# Substitutions in a minibinder against a PH domain-containing protein

The target was a PH domain-containing protein from leotiomyceta.

Target sequence: MAMAQEDFALSSEYGLDFCKLKVLDDLRIRSILEAFFEWSGLGLYLRYRRDPGHIFSFRRGGAKAGLRVLLVQVWSKGSRAAFYSGSHLHSLPTVRAANDLFEIPSAALRRVGCEGKETEFSNGGLVILDARLSFEIKQGSATMFAFTTRDELATWAKMILPKSPGLAQKVAEMESTTIGVNFAFEE

Starting binder sequence: KEKKFDKLFEAFLLFLKEDRFRSLEDVVQFIFNFDPEGGTYTITFIFADGETITLTDDDDEVEVEIEDDDDDDDDFFEDVKRSLFRGEEE

Modelled complex:
Amino acid sequence: MAMAQEDFALSSEYGLDFCKLKVLDDLRIRSILEAFFEWSGLGLYLRYRRDPGHIFSFRRGGAKAGLRVLLVQVWSKGSRAAFYSGSHLHSLPTVRAANDLFEIPSAALRRVGCEGKETEFSNGGLVILDARLSFEIKQGSATMFAFTTRDELATWAKMILPKSPGLAQKVAEMESTTIGVNFAFEE
Amino acid sequence: KEKKFDKLFEAFLLFLKEDRFRSLEDVVQFIFNFDPEGGTYTITFIFADGETITLTDDDDEVEVEIEDDDDDDDDFFEDVKRSLFRGEEE
Repeated sequence: MAMAQEDFALSSEYGLDFCKLKVLDDLRIRSILEAFFEWSGLGLYLRYRRDPGHIFSFRRGGAKAGLRVLLVQVWSKGSRAAFYSGSHLHSLPTVRAANDLFEIPSAALRRVGCEGKETEFSNGGLVILDARLSFEIKQGSATMFAFTTRDELATWAKMILPKSPGLAQKVAEMESTTIGVNFAFEE
Repeated sequence: KEKKFDKLFEAFLLFLKEDRFRSLEDVVQFIFNFDPEGGTYTITFIFADGETITLTDDDDEVEVEIEDDDDDDDDFFEDVKRSLFRGEEE
């Protein structure tokens, strides 16, 4: 139990400031998003904690599925992850986990020759990846941001925020000519 | 510190401009990692075919590591290094 728990409510004023400051305004992230999409919209903003032994992807794999979503992951200090290079090209058996990610059996990944490569984020880190890629959170946590095209985003449920003039103002400030956000407010 | 990531990312973008076989859109994973105690900044770029390029900023020298089983990585390494040190070597 660390006194400096850096957890915060993602659907708070601080959580939206974090999203804007650390992701939407980051020039590296914007450059990458703009290289893949003329316009992209934030459709998911969630935190995922360690779950060793369980391998996930945000999107199902397969070359025909294509790159539709980029996943931005902000890893907390001291985190450890495994990433499965090449896994995005395979349509593997998956189940929808309780956390809404697709879970891939490790045996399925081994069968197609995809091995996990560990990455340590001793002082935190940033990962941007094709959302079809498989990953494991072995230690720590990652705050994840999914960006996709206008057509894809139109089929996604909106992220629901508490009704608040402060939050509404922050959402309005997040929009730009190349980046949008898929929020809605409680009634 | 963010300036060092900007330097490394800009160097990679410049390298891609000169590599007719790869573009930014061919990268499937970007890993930005940073060790403030050692002052080391790395960016790892992973392509769809599994080829991996790691750029490291250590004591004002950019180091390039390529993780691939091919025998041609020496030539590729020299091309990346040349792109990063456009005018003068230091």

All structures and binding outcomes described here were predicted computationally, not measured.

## Step 1: E25A/F30P

With E25A/F30P, the binder came out far behind the starting design in the prediction. Its loop residue E25 had rested against target A35 and F36. F30, in its first strand, had contacted target I32, F36 and I128 and formed a backbone hydrogen bond with I128. The variant could not be placed reliably on the target. Proline lacks an amide hydrogen and probably disrupted the strand pairing, although E25A may have contributed.

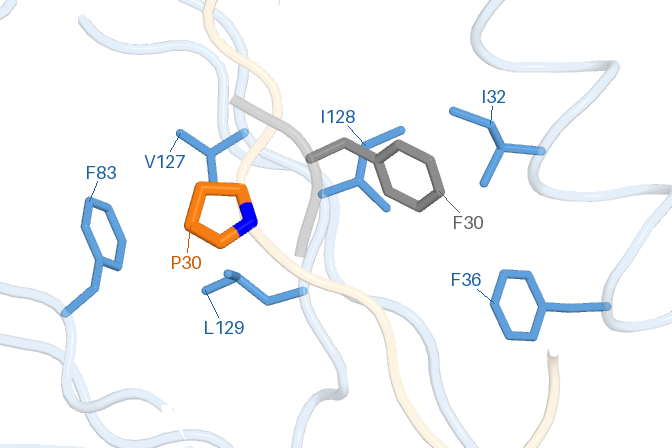
Binder F30P with target I32, F36, F83, V127, I128 and L129, showing the old side chain in gray, the new one in orange and target residues in blue. Each close-up shows one of several predicted models, with close polar atoms joined by dashes; only those that persist from model to model count as bonds in the text.

## Step 2: D6N

D6N strengthened the modelled interaction, and this variant became the incumbent, the design on which further substitutions were made. Aspartate and asparagine at this binder loop position both only grazed target R28. The substitution removed a negative charge with little change in size, but the contacts did not explain the gain.

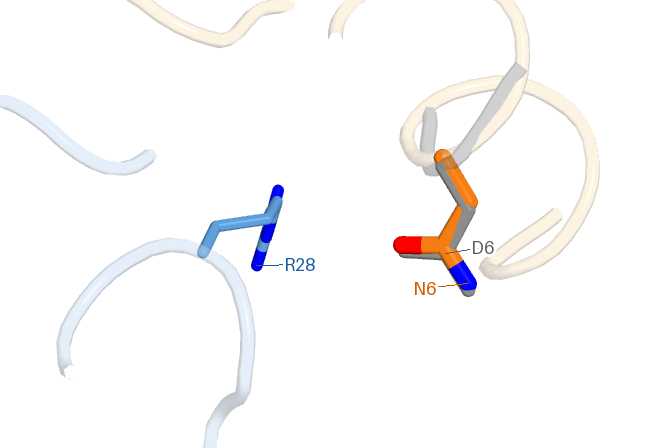
Binder D6N beside target R28.

## Step 3: F9I

The modelled interaction became much weaker with F9I. In the binder's first helix, F9 had lain against S31 and I32 of a target helix. Isoleucine made no lasting contact, and binder L24 also lost its contact with target A35. A shorter, β-branched side chain may have suited both the gap and the binder's helix less well.

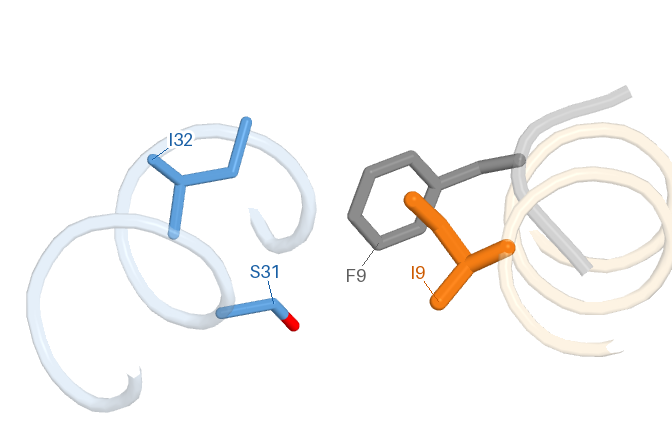
Binder F9I with target S31 and I32.

## Step 4: F9T/E25V

F9T/E25V fell far behind the incumbent in the prediction. Where binder F9 had rested on target S31 and I32, threonine only brushed those residues and R28. In the binder loop, valine lost the contact that E25 had made with target A35. Threonine is β-branched like isoleucine, suggesting a shared problem at position 9, but its effect could not be separated from that of E25V.

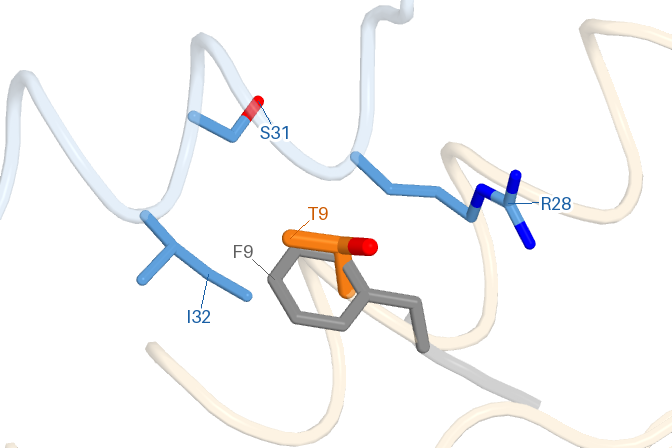
Binder F9T with target R28, S31 and I32.

## Step 5: F30Y/N33Q

F30Y/N33Q came out ahead in the prediction and was carried forward with D6N. Both strand positions kept their roles: binder Y30 contacted target I32, F36 and I128 and paired with the I128 backbone, while binder Q33 hydrogen-bonded to the backbone of target E120. Elsewhere, binder E2 gained contact with target L27, and binder L24 lost contact with target A35. Keeping an aromatic ring and an amide probably preserved the fit, but neither substitution could be credited alone.

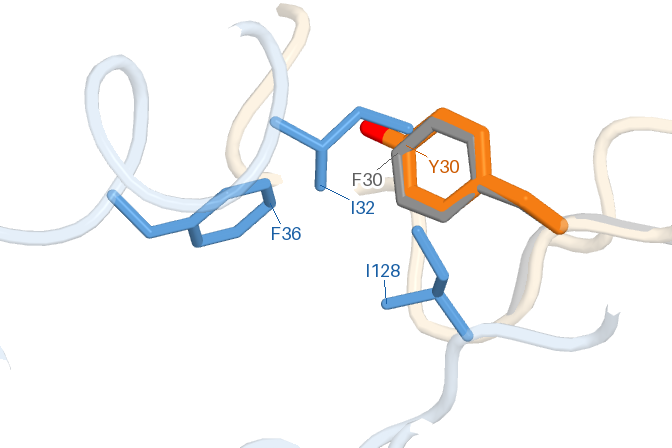
Binder F30Y with target I32, F36 and I128.

## Step 6: Q33E/E67R

Q33E/E67R weakened the modelled interaction. Binder E33 lost the hydrogen bond that glutamine had made to the target E120 backbone, and R67, in the binder's fourth strand, lost the salt bridge to target K117. Each substitution introduced a charge of the same sign as the former partner, so repulsion may have added to either loss.

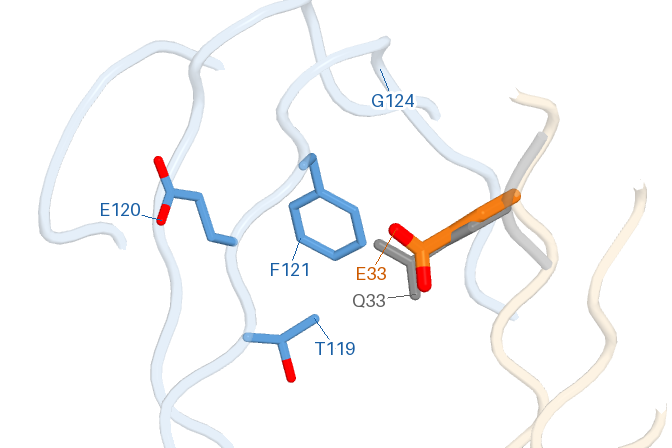
Binder Q33E with target T119, E120, F121 and G124.

## Step 7: I31T/I46N

I31T/I46N finished about level with the incumbent in the prediction and was not kept. Binder I31 had contacted target T119 and V127, whereas the smaller threonine retained only V127. In the binder's second strand, I46N removed a marginal contact with target S85. These positions appeared to tolerate more polar side chains, at least together.

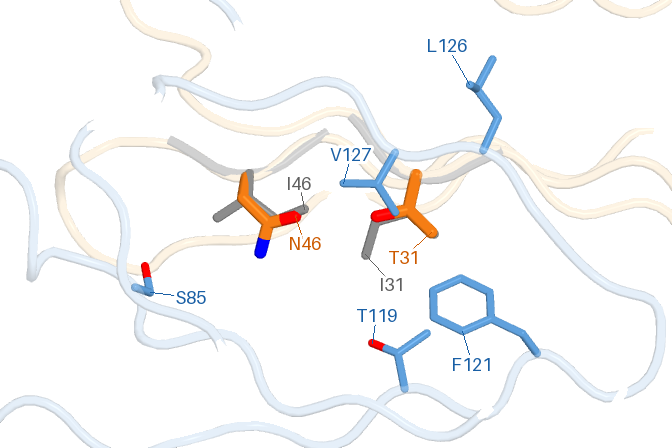
Binder I31T/I46N with target S85, T119, F121, L126 and V127.

## Step 8: V27A

V27A made the modelled interaction much weaker. This binder loop residue, just before the first strand, only skimmed target F36 as either valine or alanine. Binder E2 lost target L27, while binder L24 regained target A35. Direct contacts did not account for so large a drop; valine may instead have supported the loop's shape.

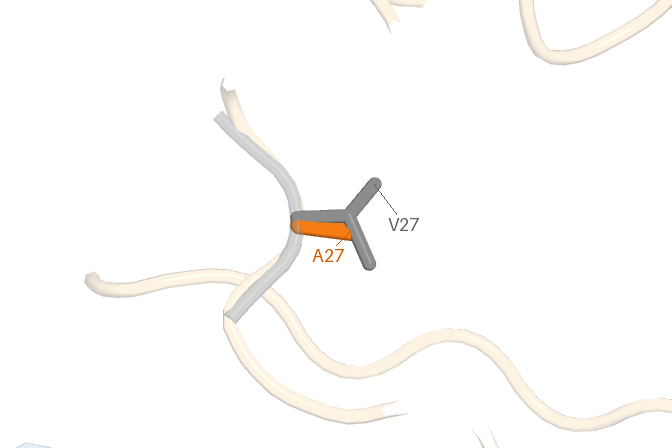
Binder V27A, with no target residue close enough to be drawn.

## Step 9: D35E

The modelled interaction was essentially unchanged by D35E, and the incumbent stayed. At the end of the binder's first strand, both acidic residues made only glancing contact with target N123. The extra methylene group apparently reached nothing useful.

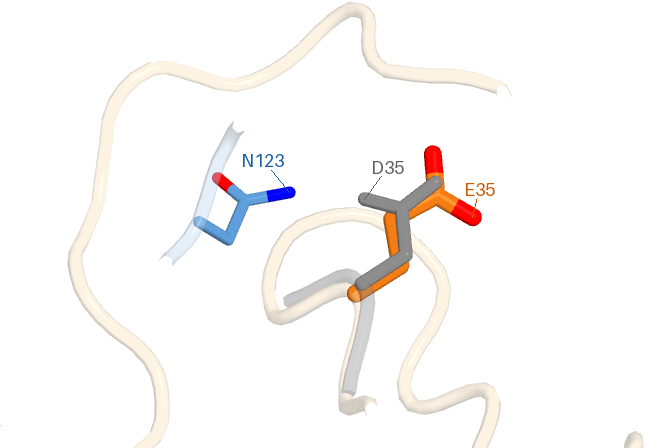
Binder D35E beside target N123.

## Step 10: E2D

E2D came out behind in the prediction. Near the binder's N terminus, E2 had leaned on target L27, whereas aspartate made no persistent contact. The charge was the same, so shorter reach was a plausible cause. Contacts gained by binder F9 with target S31 and binder L24 with target A35 did not compensate.

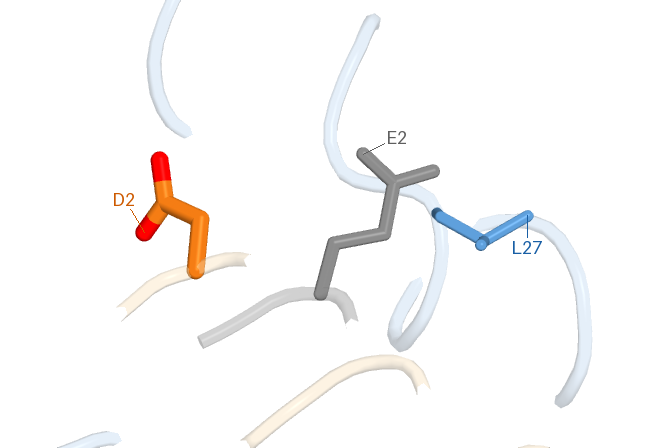
Binder E2D beside target L27.

## Step 11: F32W/D35T

With F32W/D35T, the modelled interaction grew weaker. Binder F32 had sat among target R28, I32, L126 and I128. Tryptophan kept R28 and L126, including the backbone pairing, but exchanged I32 and I128 for target I29. Binder T35, like aspartate, scarcely reached target N123.

The binder also shifted: its F9 and L24 gained contacts on the target helix, but it lost those with target L27 and T119 and the salt bridge to K117. The bulkier indole may have forced this movement, although F32W was not tested alone.

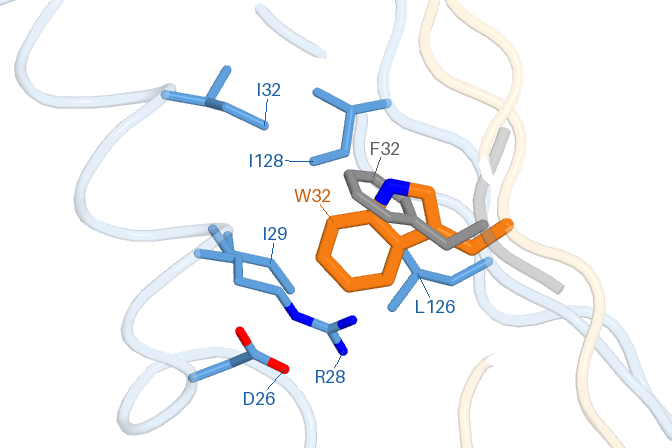
Binder F32W with target D26, R28, I29, I32, L126 and I128.

## Step 12: V28A/I31W

The prediction put V28A/I31W far behind the incumbent. Binder V28 had contacted target H88 and L133 and paired with the D130 backbone, while binder I31 had lain against target T119 and V127. No dependable binding arrangement emerged for the variant. Alanine may have left a gap, tryptophan may have crowded the paired strands, or both.

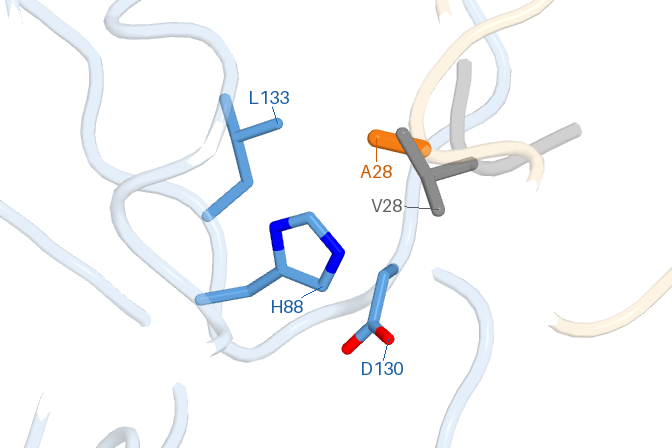
Binder V28A with target H88, D130 and L133.

## Step 13: F5A

F5A gave a weaker modelled interaction. The ring of binder loop residue F5 had covered target L27, R28 and S31, and alanine held none of them. Binder E2 also lost target L27. Binder F9 and L24 picked up contacts on the same target helix, but these apparently could not replace the lost nonpolar surface.

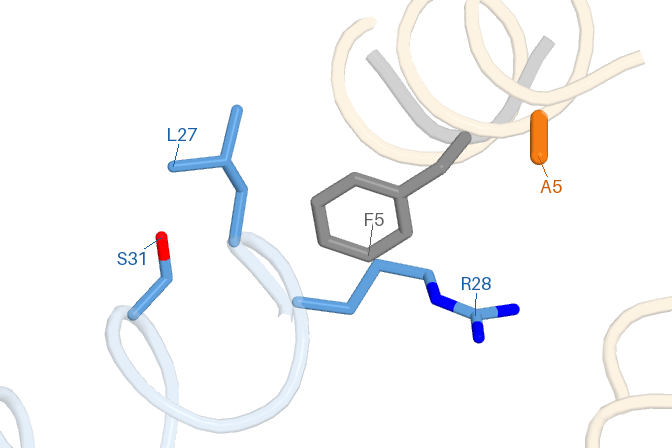
Binder F5A with target L27, R28 and S31.

## Step 14: F9L/L24H

F9L/L24H came out ahead in the prediction, and both substitutions joined the incumbent. Binder F9 had by then no stable target contact, whereas leucine reached target L27. Binder L24 had only brushed target A35 and F36; histidine settled against both and hydrogen-bonded to the A35 backbone. Binder F12 gained target R28 and I32, and binder L16 gained target S31, although binder E2 lost target L27.

Leucine favors helices more than the isoleucine and threonine tried earlier at position 9, and histidine combines a flat ring with hydrogen bonding. Either could have helped seat the binder's helix.

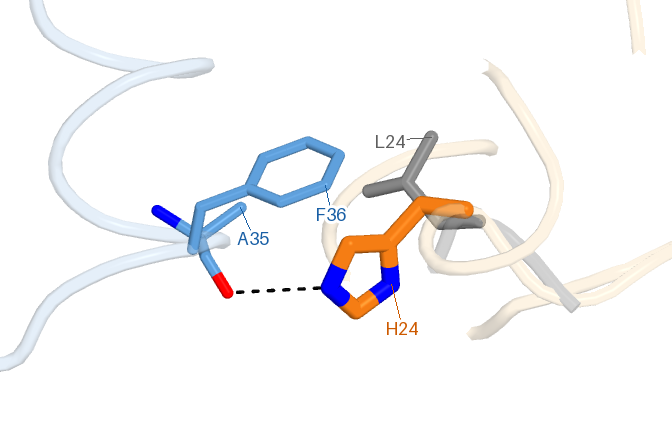
Binder L24H with target A35 and F36.

## Step 15: I43L/D59E

I43L/D59E left the modelled interaction much weaker. Neither binder position, 43 in the second strand or 59 in a loop, held a target contact before or after. Nevertheless, binder F12 and L16 lost their contacts with target R28, S31 and I32. These conservative substitutions may have acted through the binder's own fold, altering how its helix was presented.

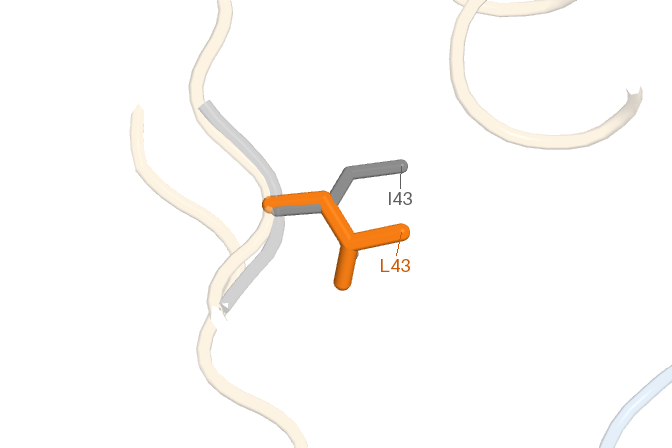
Binder I43L, with no target residue near enough to be shown.

## Step 16: E10Q/G50K

E10Q/G50K ended far behind in the prediction. In the binder's helix, E10 had lacked a steady contact, whereas Q10 hydrogen-bonded to target S31. In its third strand, G50 had grazed target S85, whereas K50 lay against it and hydrogen-bonded to the target G113 backbone. Binder Q29 gained target L133, but binder F32 lost target I128. The added contacts may have come at the expense of the central strand's fit, or replacing glycine may have strained the fold.

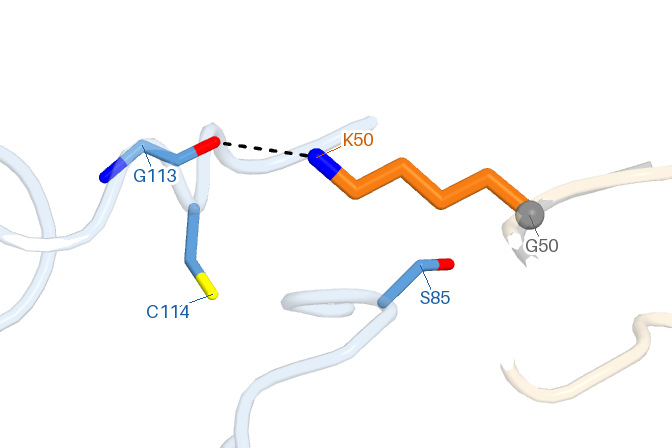
Binder G50K with target S85, G113 and C114.

## Step 17: N6V/K7Q

N6V/K7Q greatly weakened the modelled interaction. Binder V6 contacted target L27, where asparagine had made no stable contact, and helix position 7 remained unengaged. Binder L9 gained target R28, and binder Q29 replaced V28 against target L133, while binder F32 again lost target I128. The new contacts may have drawn the binder away from a better fit, but the substitution responsible was not isolated.

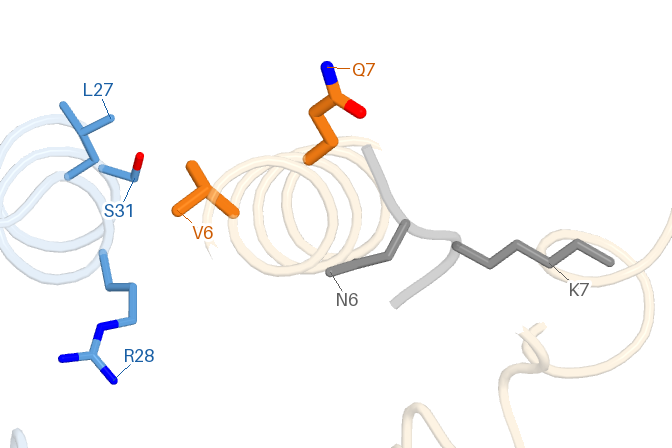
Binder N6V/K7Q with target L27, R28 and S31, with the old binder laid onto the new pose.

## Final design: D6N/F9L/L24H/F30Y/N33Q

The best design arose in step 14. It came out far ahead of the starting design in the prediction, and its interface was modelled with confidence.

Final binder sequence: KEKKFNKLLEAFLLFLKEDRFRSHEDVVQYIFQFDPEGGTYTITFIFADGETITLTDDDDEVEVEIEDDDDDDDDFFEDVKRSLFRGEEE

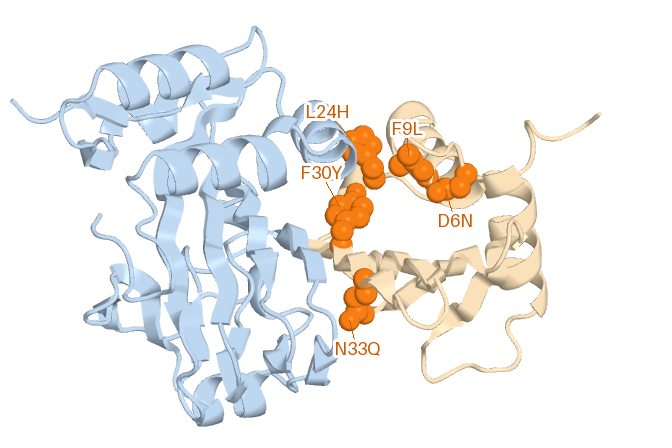
The whole final complex, with the target in pale blue, the binder in pale orange and side chains that differ from the start as orange spheres.

## What the predictions favored

The predictions favored a binder strand whose positions 28, 30 and 32 paired with the backbones of target D130, I128 and L126. Its preferred side chains were valine at 28 against target H88 and L133, and aromatic rings at 30 and 32 against target I32 and I128. Binder Q29 lay against target F83, V127 and L129, while position 31 accepted isoleucine or threonine. The favored polar groups were an amide at binder 33 for the target E120 backbone and an acid at binder 67 for target K117.

Along the target helix from L27 to F36, the best model placed nonpolar binder residues L9, F12 and L16, with H24 hydrogen-bonding to the target A35 backbone. Single substitutions in earlier incumbents also supported binder E2, F5, N6 and V27.

The predictions disfavored β-branched residues at binder position 9 and shorter side chains at 2, 5 and 27. On the less direct evidence of paired substitutions, they also argued against alanine at 28, proline at 30, tryptophan at 31 or 32, and like charges facing target E120 and K117. Even conservative changes away from the interface could be costly, and extra peripheral contacts brought no predicted benefit when binder F32 lost its contact with target I128.